# A nanobody against ribosomal protein bL25

The target was bL25, a protein of the large bacterial ribosomal subunit.

Target sequence: MKFEAVVRTDLGKGASRRLRHANQFPAIVYGGEEVPVAIVLDHDSVINQMDKPAFYEVITLVIDGKEVQVKPQDIQRHPYKPKVNHMDFKRV

The site lay mainly on β-strands and adjoining loops, with a largely nonpolar patch (Ile28, Tyr30, Val35, Pro36, Val37) bordered by Arg8, His86, Asp88 and Lys90.

Starting nanobody: QWQLVESGGGLVQAGGSLRLSCTASGFDVDEYVMGWYRQTAGNEREWVAWILDFGVTDYADSVKGRFTISRDNAKNTVYLQMNSLKPEDTAVYYCAAAVQRGQFAESKLYWGQGTPVTVSS

Modelled complex:
Amino acid sequence: MKFEAVVRTDLGKGASRRLRHANQFPAIVYGGEEVPVAIVLDHDSVINQMDKPAFYEVITLVIDGKEVQVKPQDIQRHPYKPKVNHMDFKRV
Amino acid sequence: QWQLVESGGGLVQAGGSLRLSCTASGFDVDEYVMGWYRQTAGNEREWVAWILDFGVTDYADSVKGRFTISRDNAKNTVYLQMNSLKPEDTAVYYCAAAVQRGQFAESKLYWGQGTPVTVSS
């Protein structure tokens, strides 16, 4: 299971809101010795896979063309809509 | 003219506590990945903790359960609460900000000048 991701360069105020308007959501990749990387994921591409057990195992993120093996840790969901607000991924 | 200024270091007995502060100027701490590293003489800087704009935190195994990173955006300050200190925690502690550079998930670390912590047995 593999998802394309883009590195974020704009964190903080309003950035996350602009992503949600573009059908995208912010996520973070952390763990190990490497510096955490804030990324953007396509909402529909990810949510369509979140009902599958394989999503909650080791998956691959392709971050600006580089493959990173990760495991989903936490999912921040919209309280009333089937939308993801933020997701944490830990490197394996 | 980015600056990170650490404070709160000092001498403390084993089992004690200290709270380190890192005040930023020139940028907002909620716009970047913020963290703490530490360095003992003759060694490379060792990662301690990270904090992000969504409250995600991560810790090195050696400090997990004893140290807590937090952030006060109104004061533009990141904190490291260090509890149950051990002589092995003796180091110079550095605040760090990670700047993400476009392609390939590369990051550059900006550092403060450090604050020394000594834990006596």

Residues are numbered sequentially along each chain, not by an antibody scheme. All structures and effects on binding were computed, and none was measured.

Initially, the binder's CDR2 laid Trp50, Leu52, Phe54, Val56 and Asp58 across the site, while Val33 in CDR1 met target Pro36 and CDR3 covered target Val7, Val35 and Val37. Each round modified the incumbent, the best design so far, and substitutions were carried forward only where stated.

## CDR2 Phe54 and the surrounding loops

In round 1, F54L with Q100V gave a looser predicted hold than the starting design. Binder Phe54 had rested on target Pro26 and His86, while Gln100 in CDR3 hydrogen-bonded to the target backbone at Arg8 and Ala38. Valine's side chain cannot make those bonds, a plausible cost, although the variant could not be placed reliably.

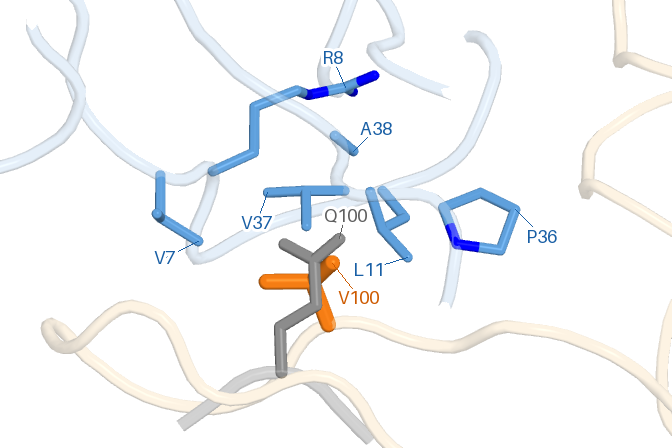
Q100V beside target Val7, Arg8 and Ala38, with the old side chain gray, the new one orange and target residues blue. Throughout, dashed lines are the polar contacts of just the one model drawn; the text follows the consensus of the predictions, so the two can differ.

In round 2, E31Y, F54P and L109Q made predicted binding far weaker. No dependable complex emerged. Binder Glu31 had only grazed target Leu11, so the likelier costs were proline replacing the CDR2 aromatic ring and polar glutamine replacing a CDR3 leucine that lay against target Val35.

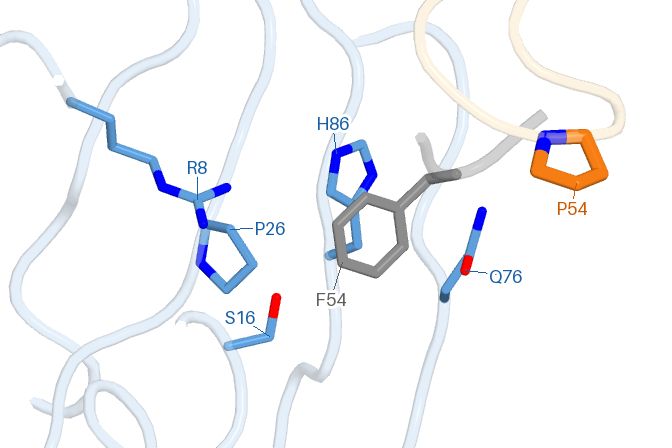
F54P, laid onto the earlier pose, near target Pro26 and His86.

Introduced into CDR3 in round 3, Q103L and F104D left predicted binding about the same. Both original residues had merely brushed target Asp64. The leucine now reached target Val37, Ile63 and Lys66, and the aspartate formed a salt bridge with that lysine, while binder Ser107 left target Val35. The added contacts brought no evident net benefit.

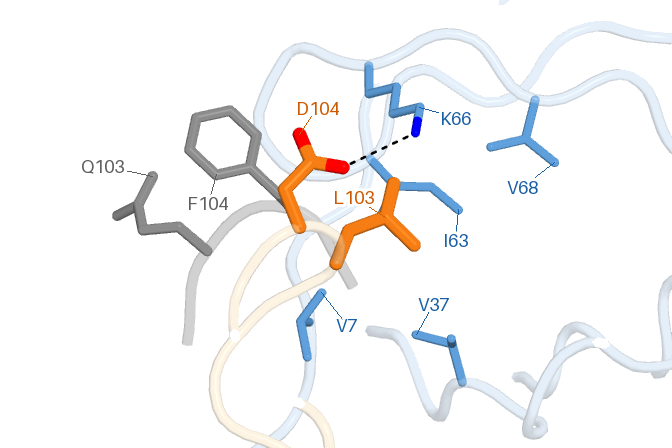
Q103L and F104D near target Val37, Ile63 and Lys66, with the old binder laid onto the new pose.

Modelling suggested that F54L with D58G, in round 4, hindered recognition. The variant's placement was uncertain. Besides the loss of the Phe54 ring, glycine removed a binder side chain that had lain against target Tyr30, and may have loosened CDR2.

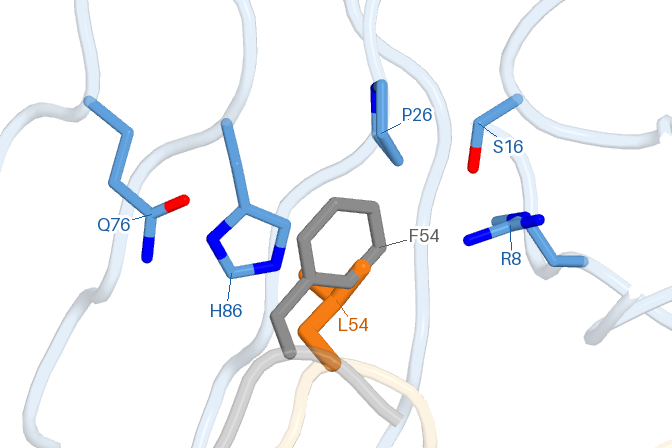
F54L, laid onto the earlier pose, beside target Pro26 and His86.

For D30Y, F54L and G102A in round 5, the predicted change in binding was a decrease. Binder Asp30 and Gly102 had scarcely reached the target. Suspicion again fell on the leucine, but without a reliable complex or a single substitution the cause stayed open.

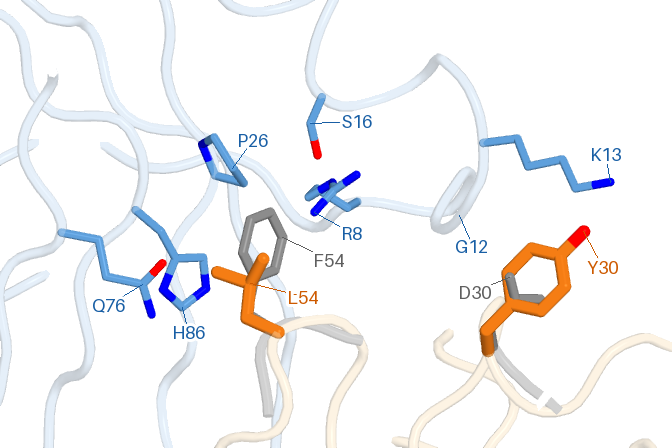
F54L and D30Y, laid onto the earlier pose, near target Gly12, Pro26 and His86.

## CDR1 and CDR2 facing target Arg8, Ile28 and Pro36

The round 6 variant, D53E with S107R, seemed a stronger binder when modelled and became the incumbent. In CDR3, Arg107 met target Val37 where serine had met Val35, while Glu53 in CDR2 only grazed target Ile28. Binder Trp47 and Trp50 gained contacts around target Gly32, but CDR2 lost packing elsewhere, so the contacts did not clearly explain the gain.

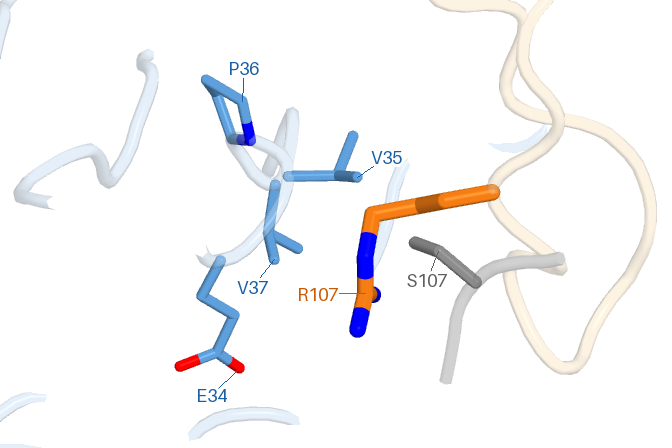
S107R beside target Glu34, Val35, Pro36 and Val37.

In round 7, V33F, F104P and R107S gave a firmer predicted hold, and this variant took over, with serine restored at 107. Binder Val33 had reached only target Pro36, whereas phenylalanine spanned target Leu11, Ile28, Pro36, Val37 and Ala38. The pose shifted, and binder Glu53 formed a salt bridge with target Arg8; binder Pro104 made no lasting contact. Filling the nonpolar patch probably helped, although that substitution was not isolated.

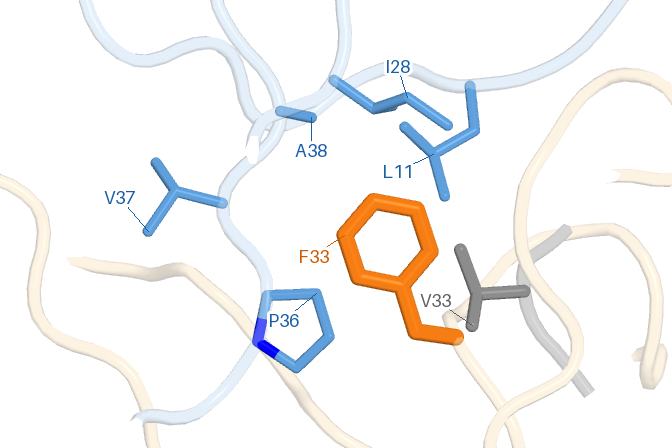
V33F among target Leu11, Ile28, Pro36, Val37 and Ala38.

F33H, E53K and F54M made predicted binding far weaker in round 8. No trustworthy pose remained. Histidine would bring polarity into the nonpolar patch, lysine would face target Arg8 with a like charge, and methionine would lack the ring that had met target His86.

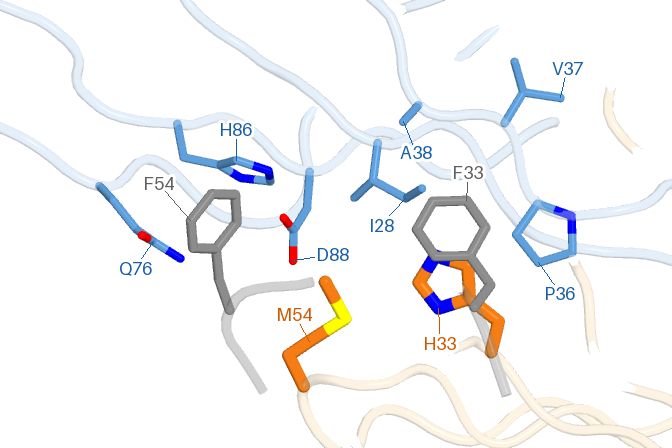
F33H and F54M near target Ile28, Pro36 and His86.

When introduced in round 9, L52M and F54S impaired predicted binding. Binder Met52 kept leucine's contacts with target Ile28, Tyr30 and Pro36, but binder Ser54 lost target Pro26 and hardly reached His86. The salt bridge to target Arg8 also went, suggesting that serine was too small to seat this end of CDR2.

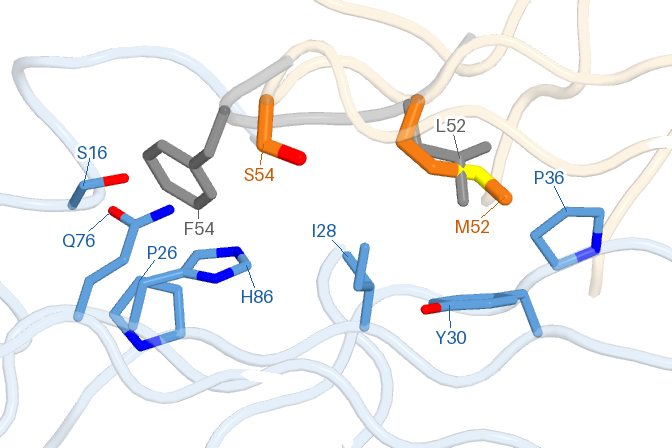
L52M and F54S near target Pro26, Ile28, Tyr30 and His86.

In round 10, modelling suggested that F33G with A105T greatly hindered recognition. Glycine vacated the patch that binder Phe33 had covered, and binder Glu53 slipped from target Leu11 and Gly12. Thr105 in CDR3 added a contact with target Thr9, apparently little compensation.

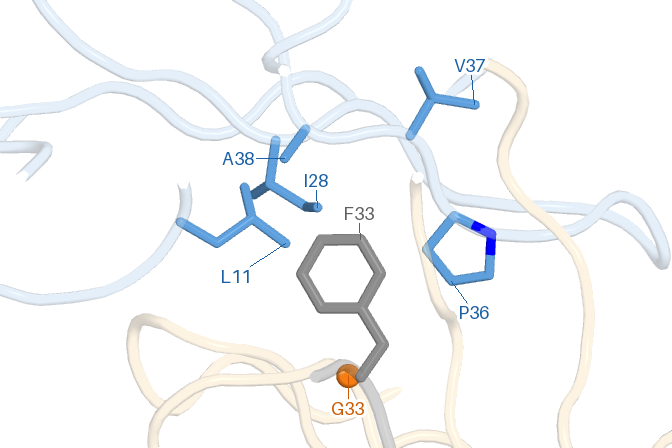
F33G beside target Leu11, Ile28, Pro36, Val37 and Ala38.

## The CDR2 face and its polar contacts

For W50Q, L52I and E53V in round 11, the prediction was a large decrease in binding. The variant had no convincing placement. It had lost the tryptophan covering target Val35 and Pro36 and the carboxylate paired with target Arg8, and it carried a differently branched side chain at 52. Any of these could have mattered.

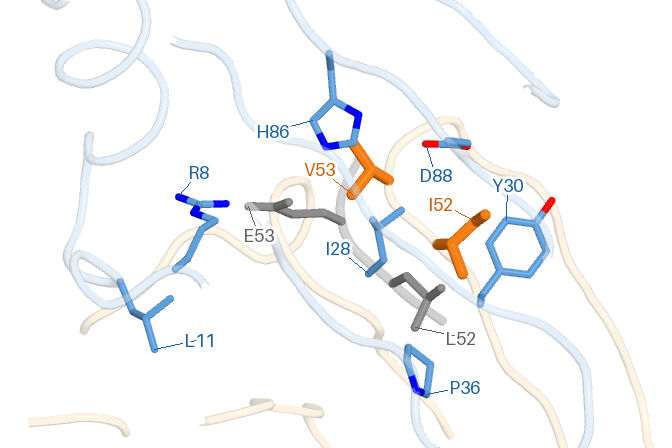
E53V and L52I near target Arg8, Leu11, Ile28 and Tyr30.

The E53K and Q100V variant of round 12 appeared a far weaker binder in the model. Its pose was unresolved, but the substitutions would undo two separate holds on target Arg8: the salt bridge to its side chain and the hydrogen bond to its backbone.

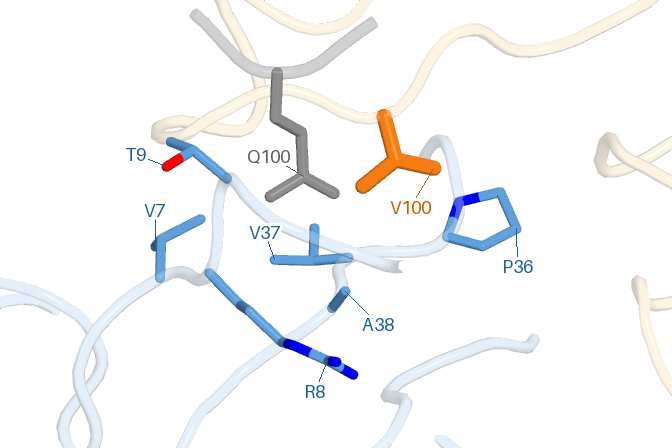
Q100V beside target Val7, Arg8, Val37 and Ala38.

Against the incumbent, E53Q with D58Y in round 13 had a far looser predicted hold. Binder Glu53 and Asp58 had paired with target Arg8 and Lys90, respectively. Neutralizing both plausibly released CDR2, though there was no reliable structure to confirm it.

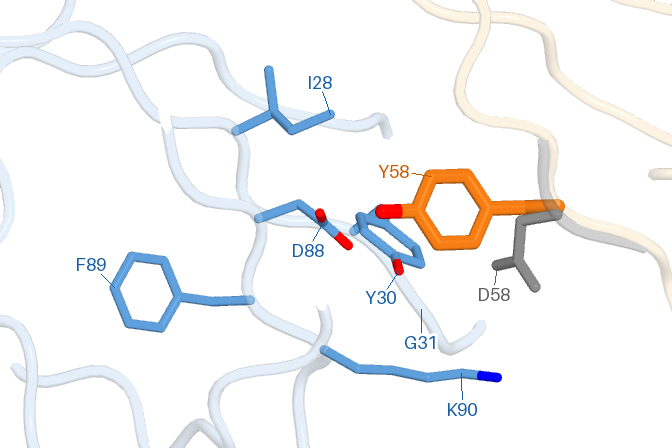
D58Y, laid onto the earlier pose, near target Tyr30 and Lys90.

Y32S with W50R made computed binding far weaker in round 14. Binder Tyr32 had only skimmed target Leu11. Binder Arg50 kept target Pro36 and hydrogen-bonded to the target backbone at Gly32, but lost target Val35, suggesting that a flexible, charged chain replaced the broad indole poorly.

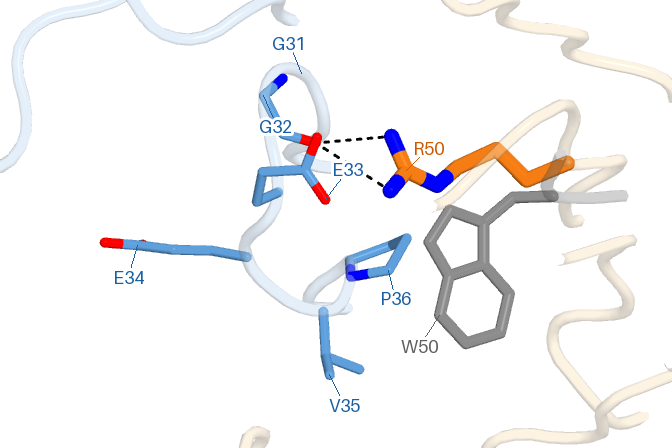
W50R along the target segment from Gly31 to Pro36.

## Packing around target Ile28, Val35 and His86

Introduced in round 15, V56I and A98F severely impaired predicted binding. Phe98 in CDR3 settled against target Val35, which alanine had hardly reached, but binder Ile56 lost valine's contact with target Ile28, and binder Glu53 left target Leu11 and Gly12. Extra bulk at either position may have displaced CDR2.

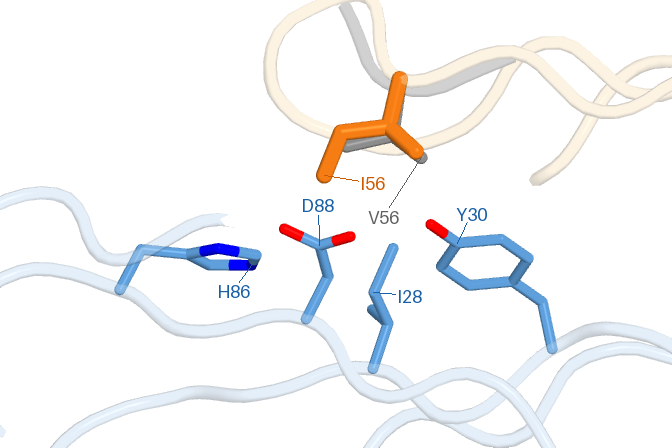
V56I beside target Ile28, Tyr30, His86 and Asp88.

Modelling suggested that L52M with A98L enhanced recognition in round 16, and both were carried forward. Binder Met52 again preserved leucine's contacts, while binder Leu98 covered both target Val35 and Pro36, plausibly filling space that alanine had left. CDR3 traded contacts at 105, 107 and 109 for new ones: its Gln103 hydrogen-bonded to the backbone of target Ile63 and touched Lys66, and its Pro104 met target Glu34.

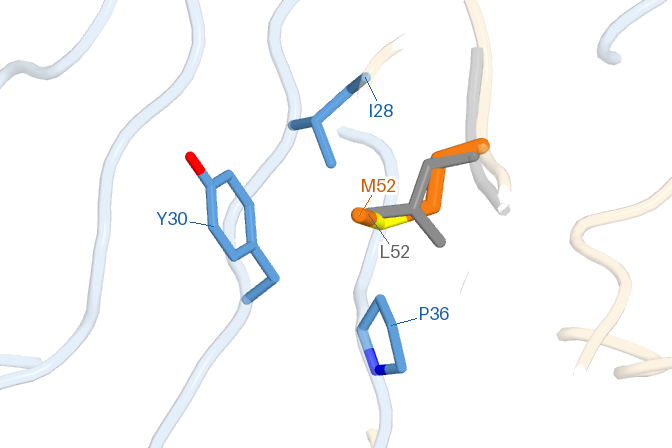
L52M beside target Ile28, Tyr30 and Pro36.

For E31T with F54L in round 17, predicted binding was essentially unchanged. Binder residue 31 stayed peripheral. Binder Leu54 lost target Pro26 but kept His86, to which binder Glu53 now hydrogen-bonded. Leucine was therefore tolerable here, and its earlier showings may have reflected the accompanying substitutions or the earlier interface.

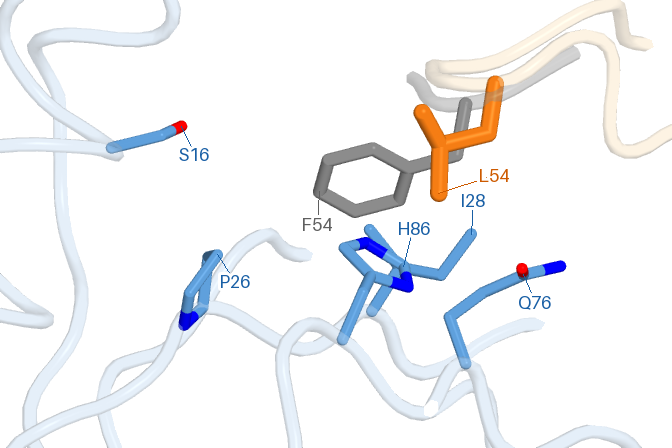
F54L near target Pro26, Ile28 and His86.

Modelled in complex, the E31D and L98Y variant of round 18 seemed a weaker binder. Binder Asp31 remained marginal, whereas binder Tyr98 kept target Val35 but lost Pro36. Binder Gln103 also lost its contacts, and binder Phe33 left target Leu11, suggesting that the tyrosine ring fitted less well than leucine.

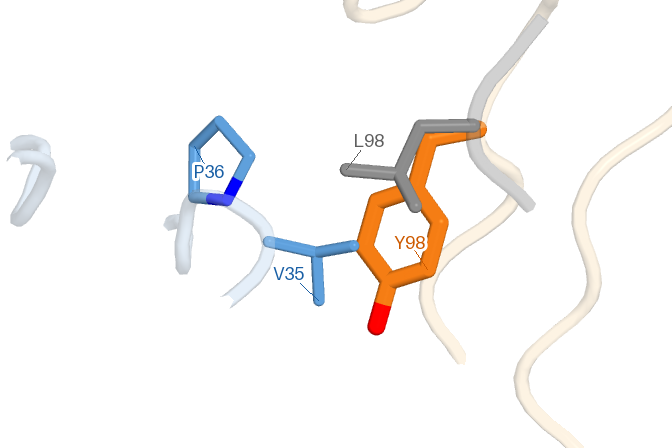
L98Y beside target Val35 and Pro36.

In round 19, F33Y with L98I gave a predicted hold neither firmer nor looser than the incumbent's. Each replacement touched the same target residues as its predecessor, consistent with binder position 33 accepting either aromatic ring and position 98 either aliphatic shape.

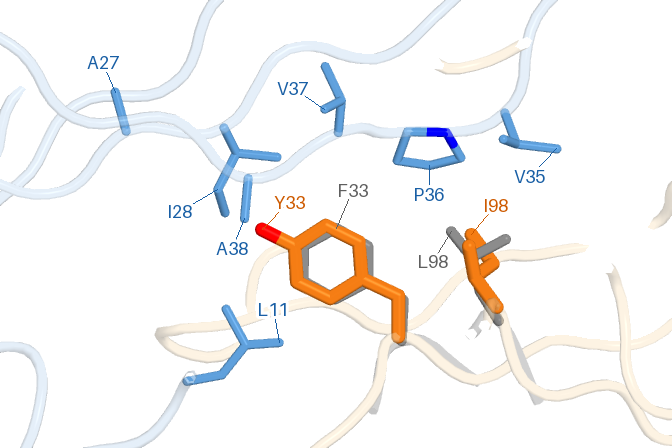
F33Y and L98I near target Leu11, Ile28, Val35 and Pro36.

## The interface as a whole

The best design came from round 16 and was predicted to bind far better than the start. It carried V33F, L52M, D53E, A98L and F104P.

Final sequence: QWQLVESGGGLVQAGGSLRLSCTASGFDVDEYFMGWYRQTAGNEREWVAWIMEFGVTDYADSVKGRFTISRDNAKNTVYLQMNSLKPEDTAVYYCAALVQRGQPAESKLYWGQGTPVTVSS

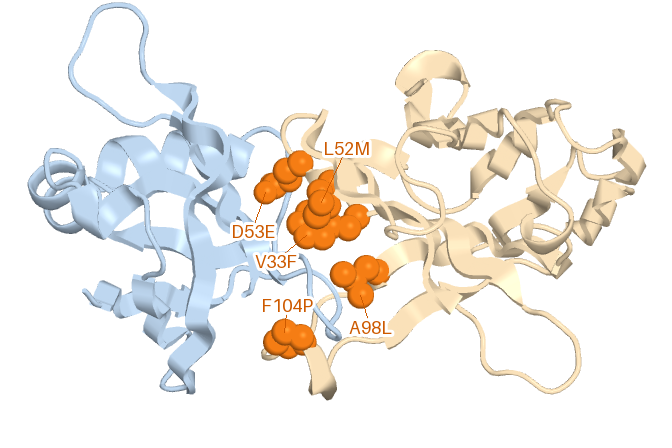
The final complex, with the target pale blue, the binder pale orange and side chains that differ from the start as orange spheres.

Because substitutions always came in groups, preferences at single positions remained inferences. Over the target's nonpolar patch, the predictions favored a binder with phenylalanine or tyrosine at 33, tryptophan at 50, methionine or leucine at 52, and leucine or isoleucine at 98, with Val56 retained. Binder position 54 suited phenylalanine, with leucine tolerated in the later interface.

Around that core, they favored binder Glu53 and Asp58 opposite target Arg8 and Lys90, and binder Gln100 bonding to the target backbone. They disfavored combinations that removed those acids or that glutamine, put small or strongly polar residues at the core positions, or placed an aromatic ring at binder position 98.